Side-chain choices for a nanobody against a TusA family protein

The target is a sulfurtransferase TusA family protein from Chlorobium.

Target sequence: MKTLRRLFLANHDIAYTLDVQGISCPANAVRVKAAVGELKDGELLEVLVDEGEAVLRVARTLKDSGYRIVKVEPREQGLSVIVSKK

Starting nanobody, numbered sequentially rather than by an antibody scheme: EVQLQASGGGFVQPGGSLRLSCAASGATSSNDYMGWFRQAPGKEREFVSAISAGSDVKHYYADSVKGRFTISRDNSKNTVYLQMNSLRAEDTATYYCAWIEILGGGLARRYWGQGTQVTVSS

Here is the predicted structure of the unmutated complex.
């Protein structure tokens, strides 16, 4: 299970992992918006997302919603986007 | 909100055994995982072991602990145990328990417990 593996391998500061790889727009952005709504102060969300239009859409949704993108890391497939509430 | 209380750490000689416990309170999901990870000074955290809930229980182990560590779970107490046998100096670390709640839609939540120190030294 990809999400489970990520949660065991992820940095201990990450409170949530959301995997939207393989999910098309706009459904990926809807899921991201719902997930960031769960964040509390000091918590981080890792979003696993495809390169290209998907990551651009997700990034815009996060910024328009007032959330901070802390880090974007390339992965073997896709990207890891780390998000905080600020 | 899930709260985790880890215990059972201590000092032990190589070849010895310890049993770690982690009790969870506030859990409301039936689709979850409990597990352990560890962090030695100057190293990144690493996965140790995990166990799933439900009738088809699955056990997961890092390669470095297979055959020596056994994870088990008491659902009536929401408690996970890590039996550590044949301990080696390289097992020295702070051990953290974790609860992973599967929320659906690709979302999972991780809760952390306080660490418990395990020191293996001759």
């Amino acid at each position: 299970m990809k999400t489970l593996r990520r949660l065991f391998l992820a940095n201990h500061d990450i409170a949530y992992t959301l995997d939207v790889q393989g999910i098309s727009c706009p459904a990926n952005a809807v899921r991201v918006k719902a997930a960031v709504g769960e964040l509390k102060d000091g918590e981080l969300l890792e979003v696993l997302v495809d390169e290209g239009e998907a990551v651009l859409r997700v990034a815009r949704t996060l910024k328009d919603s007032g959330y901070r993108i802390v880090k974007v890391e390339p992965r073997e497939q896709g990207l890891s986007v780390i998000v905080s509430k600020k | 909100e899930v709260q985790l209380q880890a215990s059972g750490g201590g000092f032990v000689q190589p070849g010895g055994s310890l049993r770690l416990s982690c009790a969870a309170s506030g859990a409301t999901s039936s689709n979850d995982y409990m597990g352990w990870f560890r962090q030695a000074p100057g190293k990144e955290r690493e996965f140790v072991s995990a166990i799933s809930a439900g009738s088809d229980v699955k056990h997961y182990y890092a390669d470095s602990v297979k055959g020596r560590f056994t994870i088990s779970r008491d659902n009536s107490k929401n408690t996970v145990y890590l039996q550590m046998n044949s301990l080696r100096a390289e097992d020295t670390a702070t051990y953290y328990c974790a609860w992973i709640e599967i929320l659906g839609g690709g979302l999972a939540r991780r809760y952390w417990g306080q660490g418990t120190q395990v020191t293996v030294s001759s």

All structures and outcomes here are model predictions, and none has been checked by experiment.

The first mutant, R109Y, replaces a CDR3 arginine that lies against the target's Tyr16 and forms a salt bridge with its Glu43. How does R109Y alter predicted recognition of the target? Recognition worsens greatly, and the starting design remains the baseline. The mutant cannot be placed reliably on the target, so its contacts are unknown. Tyrosine has no positive charge to offer Glu43, which may be the cause.

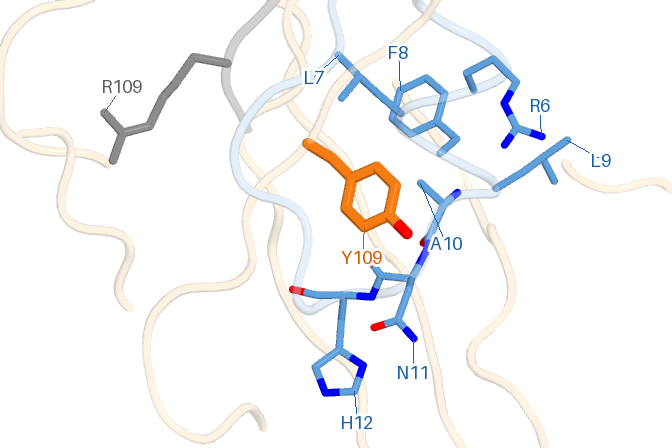
R109Y is overlaid on the earlier design's pose near target residues Arg6 to His12, with the old side chain gray, the new one orange and the target blue. Throughout, dashed lines are the polar contacts of just the one model drawn; only those that persist from model to model count as bonds in the text.

L107Q changes a CDR3 leucine that rests on Tyr16 and Leu18 in a strand of the target. Does L107Q sacrifice predicted binding strength? Yes, a great deal of it, and the edit is dropped. Again no dependable binding arrangement emerges. Glutamine's polar amide is probably a poor partner for this hydrophobic patch.

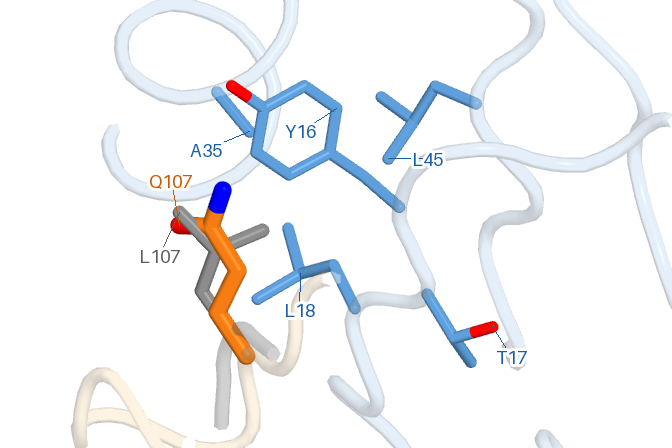
L107Q is shown with the target's Tyr16, Thr17, Leu18, Ala35 and Leu45.

Y33F removes the hydroxyl from a CDR1 tyrosine that touches the target's Leu4. True or false: the Y33F mutant is predicted to bind less tightly than the baseline? False; binding is roughly equal, and the baseline stands. Phenylalanine still reaches Leu4, suggesting that the ring is enough for this contact. Elsewhere, the binder's Tyr60 meets the target's Met1, while its Trp112 loses a hydrogen bond to the target's His12 backbone.

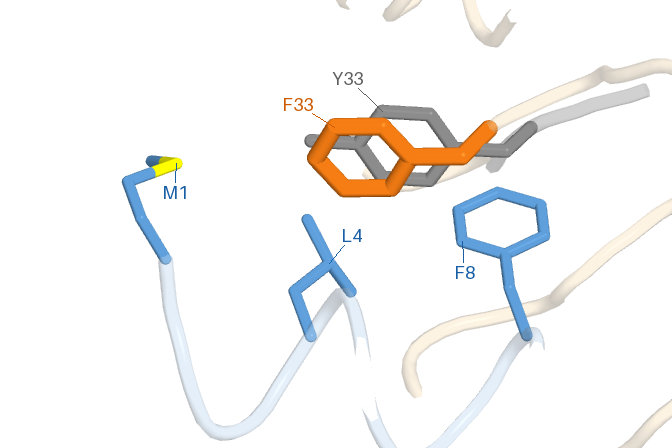
Y33F appears beside the target's Met1, Leu4 and Phe8.

L103M alters a CDR3 leucine that leans on the target's Tyr16. How does L103M affect modelled recognition? Recognition is essentially unchanged, so Leu103 stays. Methionine makes the same contact, and this spot seems to accept either hydrophobic shape.

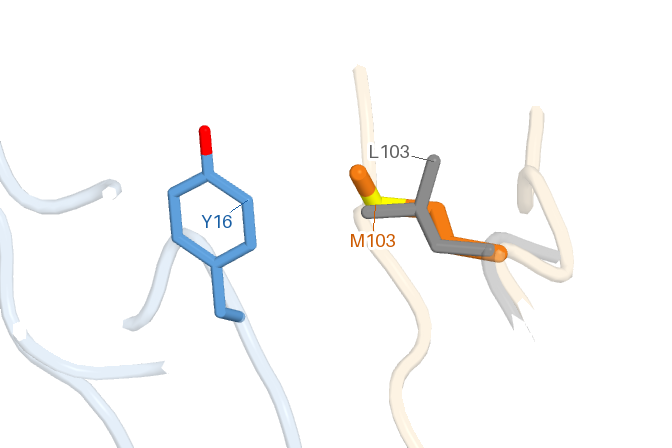
L103M is drawn with the target's Tyr16.

A108L enlarges a CDR3 alanine that touches the target's Leu7 and pairs, backbone to backbone, with its Thr17. Does A108L cost binding strength? No, predicted strength is about preserved, and the baseline is unchanged. Leucine keeps both interactions and adds side-chain contact with Thr17. The binder's Tyr60 gains contact with the target's Phe8, but its Trp112 leaves the target's His12, so gains and losses may cancel.

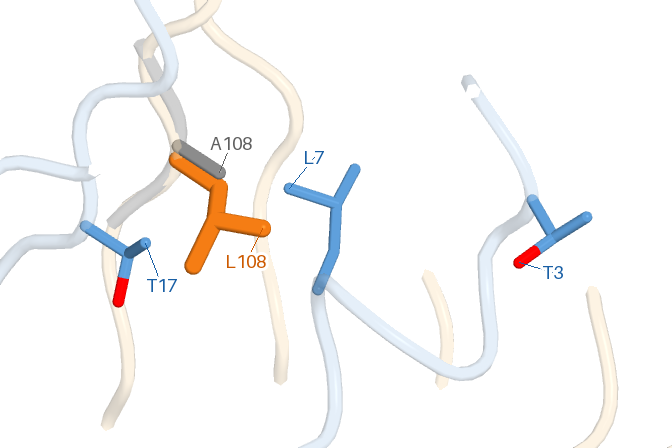
A108L is shown among the target's Thr3, Leu7 and Thr17.

G106L adds a side chain to a CDR3 glycine whose backbone hydrogen-bonds to that of the target's Asp19. True or false: the G106L mutant is expected to bind less tightly than the baseline? True, and it is set aside. Its position on the target is too uncertain to give contacts. Glycine takes little room and allows backbone angles that other residues resist, and the loop may depend on either property.

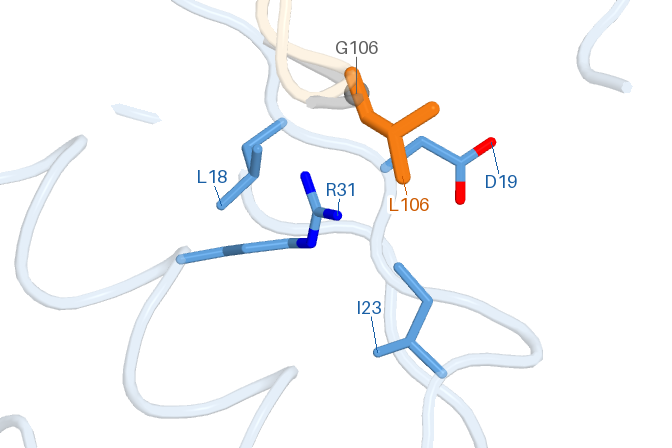
G106L is pictured with the target's Leu18, Asp19, Ile23 and Arg31.

L107Y puts an aromatic ring in place of the binder leucine that covers the target's Tyr16 and Leu18. What does L107Y do to predicted recognition? Recognition worsens, and Leu107 is retained. Tyrosine keeps both contacts and even reaches Ala35 in a target helix. A broad ring with a polar tip presumably fits this patch less well than leucine, despite touching more of it.

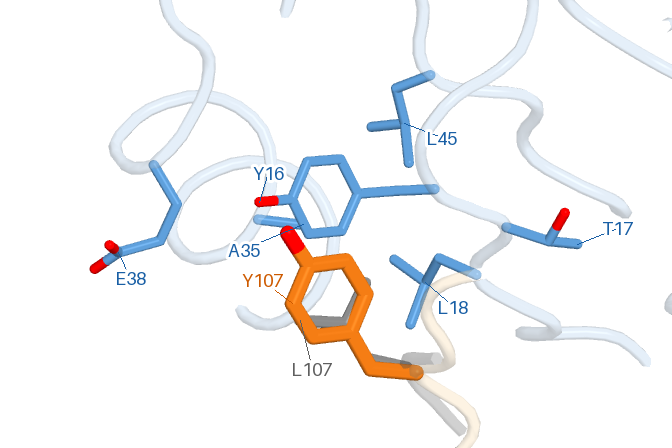
L107Y is shown near the target's Tyr16, Leu18, Ala35, Glu38 and Leu45.

G106F places a ring at the binder glycine that pairs with the target's Asp19 backbone. Does G106F give up predicted strength? Yes, and the edit is not kept. The backbone bond survives, and phenylalanine touches the target's Thr3, Asp19, Ile23 and Arg31. These contacts do not explain the loss, but crowding or strain in the loop could outweigh them.

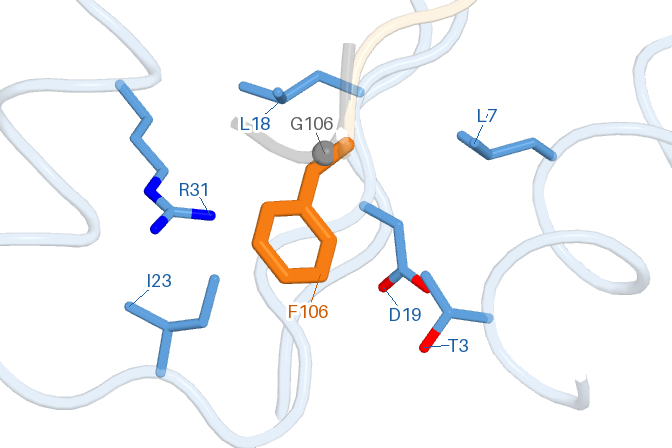
G106F is drawn with the target's Thr3, Asp19, Ile23 and Arg31.

V57P changes a CDR2 valine that has no lasting contact with the target. True or false: the V57P mutant is predicted to bind less tightly than the baseline? False; it binds more tightly in the model and becomes the new baseline. Proline makes no lasting contact either. However, the binder's Phe47 now touches the target's Arg5 and Leu9, and its Arg45 hydrogen-bonds to the target's Asn11, while some contacts with the target's His12 disappear. Proline restricts the backbone and may steady CDR2, though any such effect on the interface is indirect.

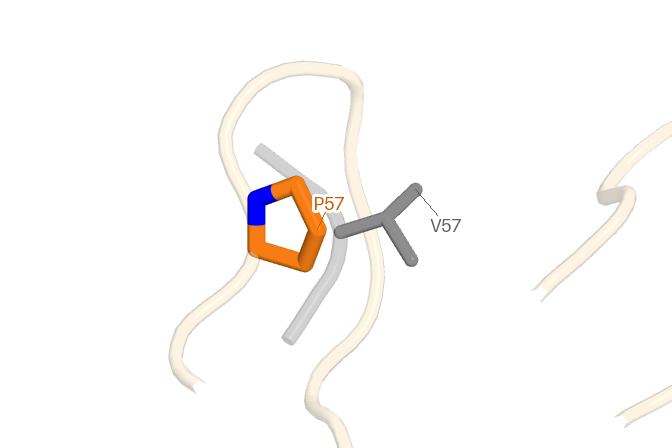
V57P is shown with no target residue near enough to draw.

G106N, made on the V57P baseline, gives a small polar side chain to the glycine opposite the target's Asp19. How does G106N change computed recognition? Recognition worsens, so Gly106 stays. Asparagine keeps the backbone pairing and adds a side-chain hydrogen bond to the Asp19 backbone, but the binder's Arg45 loses its hydrogen bonds to the target's Leu9, Ala10 and Asn11. With polar and hydrophobic replacements both faring worse, having a side chain at all looks like the problem.

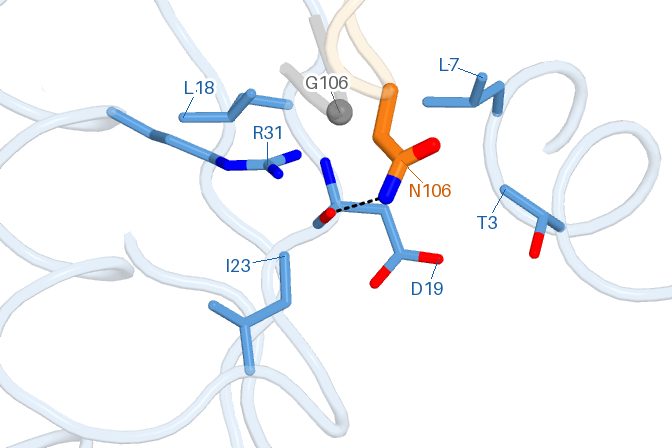
G106N appears with the target's Leu18, Asp19, Ile23 and Arg31.

A108T puts a branched, hydroxyl-bearing side chain at the binder alanine that touches the target's Leu7 and pairs with its Thr17. Does A108T sacrifice predicted strength on this baseline? Yes, and it is not adopted. Threonine keeps those interactions and adds a hydrogen bond to the Thr17 backbone. The binder's Arg45 again loses its bonds to target residues Leu9 to Asn11, but the contacts offer no firm explanation.

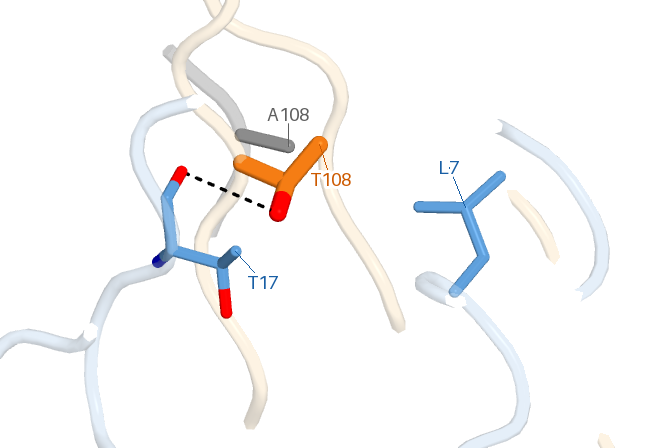
A108T is shown beside the target's Leu7 and Thr17.

R110I replaces a CDR3 arginine that touches the target's Ala10 and hydrogen-bonds to the backbone of its Leu7, Phe8, Ala10 and Asn11. The backbone of Arg110 also pairs with the target's Ala15. True or false: the R110I mutant is predicted to bind less tightly than the baseline? False; binding is about level, and the baseline holds. Isoleucine retains only the Ala15 pairing, and the binder's Arg45 loses the same bonds as before. New hydrogen bonds from the binder's Glu44 and Trp112 to the target's Asn11 and Ile14, respectively, may compensate. The arginine's network is apparently replaceable.

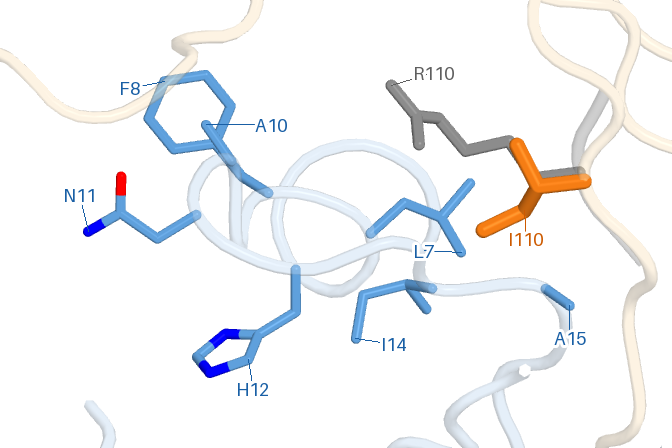
R110I is drawn with the target's Leu7, Phe8, Ala10, Asn11 and Ala15.

R110Y substitutes a ring for that same arginine, which bonds to the target loop from Leu7 to Asn11 and pairs with Ala15. How does R110Y alter predicted recognition? Recognition improves, making V57P+R110Y the baseline. Tyrosine keeps the Ala15 pairing and lies against the target's Ala10 and Thr17, a span that isoleucine does not cover and a plausible source of the gain. The binder's Tyr60 meets the target's Phe8, and its Glu44 comes near the like-charged target Glu73. The binder's Arg45 trades its loop hydrogen bonds for a salt bridge with the target's Asp13, so losing those bonds need not be harmful.

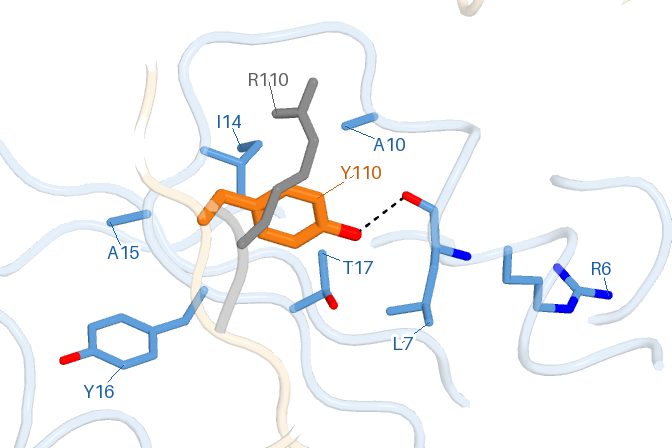
R110Y is pictured with the target's Leu7, Ala10, Ala15 and Thr17.

G105S changes a CDR3 glycine whose backbone hydrogen-bonds to Arg31 in a target helix. Does G105S sacrifice modelled binding strength? Yes, and Gly105 is kept. Serine only grazes the target's Leu18, Asp19 and Arg31, without that hydrogen bond. Even a small side chain may disturb the loop shape that presents the backbone to Arg31.

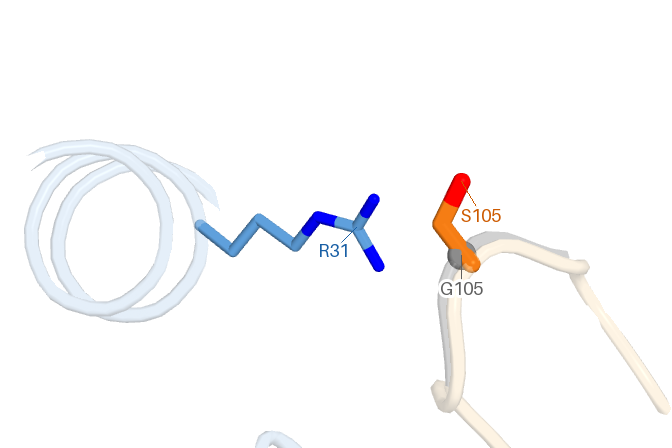
G105S is shown with the target's Arg31.

A108T is now made on V57P+R110Y, where the binder's Ala108 pairs with the target's Thr17 backbone but no longer touches its Leu7. True or false: this mutant is predicted to bind less tightly than the baseline? False; it is expected to bind more tightly, and the edit is carried forward. Threonine shows just the same backbone pairing, and the binder's Arg45 gains contact with the target's Asn11, which does little to explain the gain. Threonine generally suits extended strands, but its benefit here seems to depend on context: the two baselines on which it is tested differ only by R110Y.

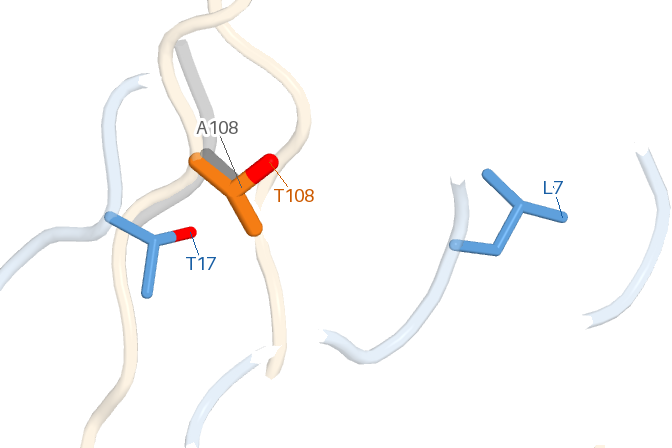
A108T, in the Tyr110 background, is drawn with the target's Leu7 and Thr17.

L107N, made on V57P+A108T+R110Y, puts a short amide in place of the leucine covering the target's Tyr16 and Leu18. What happens to predicted recognition? It worsens sharply, and the edit is discarded. Asparagine merely brushes the target's Tyr16, Thr17, Leu18 and Ala35, and the binder's Arg109 loses a hydrogen bond to Tyr16. As with glutamine, a polar group probably cannot replace leucine's hydrophobic fit.

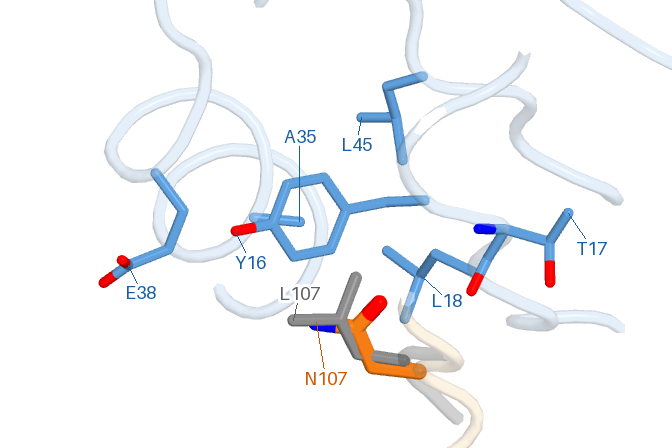
L107N appears with the target's Tyr16, Thr17, Leu18 and Ala35.

G106D introduces a negative charge at the binder glycine paired with the target's Asp19. Does G106D sacrifice predicted strength? Yes, by a wide margin, and the baseline stands. Aspartate keeps the pairing, forms a salt bridge with the target's Arg31 and bonds through its backbone to the target's Arg6. However, the binder's Gly105 loses its hydrogen bond to Arg31. The salt bridge seems unable to pay for disturbing the loop, and nearness to the acidic Asp19 may add to the cost.

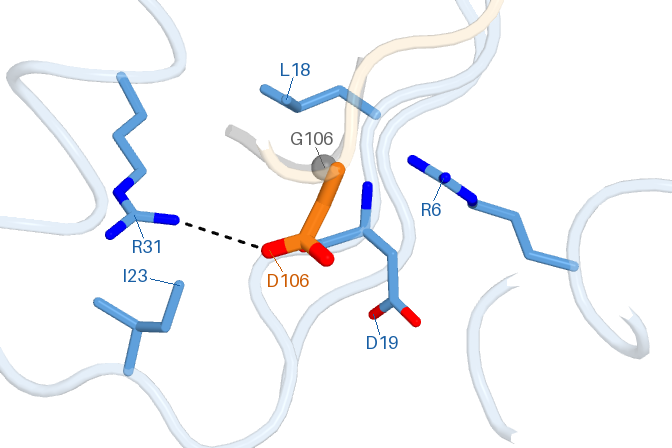
G106D is shown with the target's Arg6, Asp19 and Arg31.

G106V places a branched hydrophobic side chain at the same glycine, opposite the target's Asp19 backbone. True or false: the G106V mutant is predicted to bind less tightly than the baseline? True, much less tightly, and it is left behind. Valine keeps the pairing and touches the target's Leu18 and Arg31, but the bonds from binder Gly105 to target Arg31 and from binder Arg109 to target Tyr16 are lost. This again suggests that the loop needs glycine's small size or flexibility.

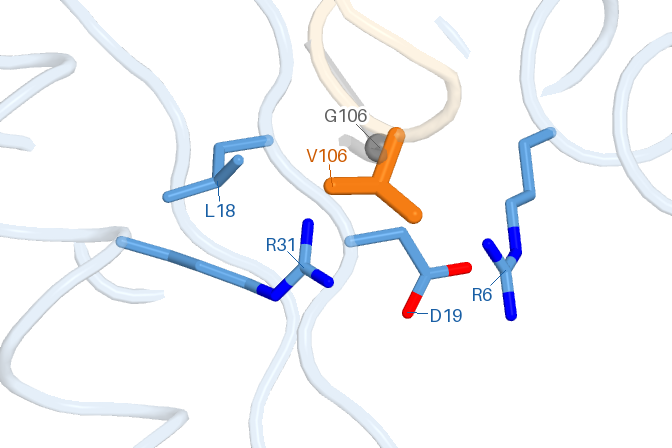
G106V is drawn with the target's Leu18, Asp19 and Arg31.

The best design overall is V57P+A108T+R110Y. It is predicted to bind far better than the starting nanobody, and its interface is modelled with confidence.

Final sequence: EVQLQASGGGFVQPGGSLRLSCAASGATSSNDYMGWFRQAPGKEREFVSAISAGSDPKHYYADSVKGRFTISRDNSKNTVYLQMNSLRAEDTATYYCAWIEILGGGLTRYYWGQGTQVTVSS

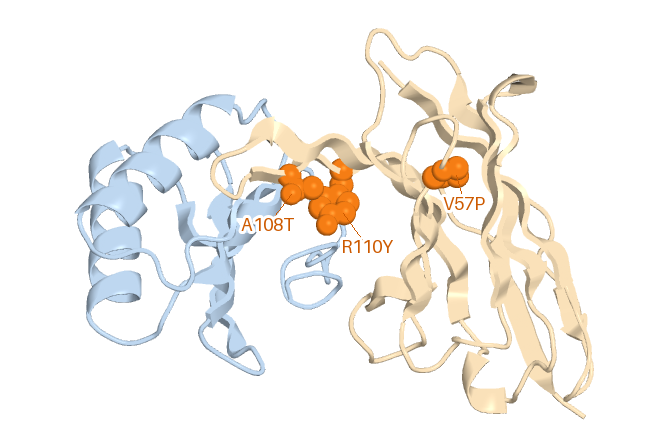
The final complex shows the target in pale blue and the binder in pale orange, with orange spheres marking the side chains that differ from the start.

For this target, the predictions favor a CDR3 that runs alongside its strand, with the backbones of binder residues 106, 108 and 110 pairing with the target's Asp19, Thr17 and Ala15. On the binder, they favor glycine at 105 and 106, leucine at 107 over the target's Tyr16 and Leu18, and arginine at 109 for the target's Glu43. Tyrosine is preferred at 110, threonine at 108 only once Tyr110 is present, and proline at 57, away from the interface.

The target's Phe8 is surrounded by the binder's Tyr33, Phe37, Phe47, Ala50, Tyr60 and Ile100, which suggests keeping that surface hydrophobic, although most of it is untested. Phenylalanine at binder position 33 and methionine at 103 are tolerated without gain. The predictions argue against serine at 105, any of the tested side chains at 106, polar amides or tyrosine at 107, and tyrosine in place of the charge at 109. Extra contacts alone are a poor guide, since several mutants add them and are still predicted to bind more weakly.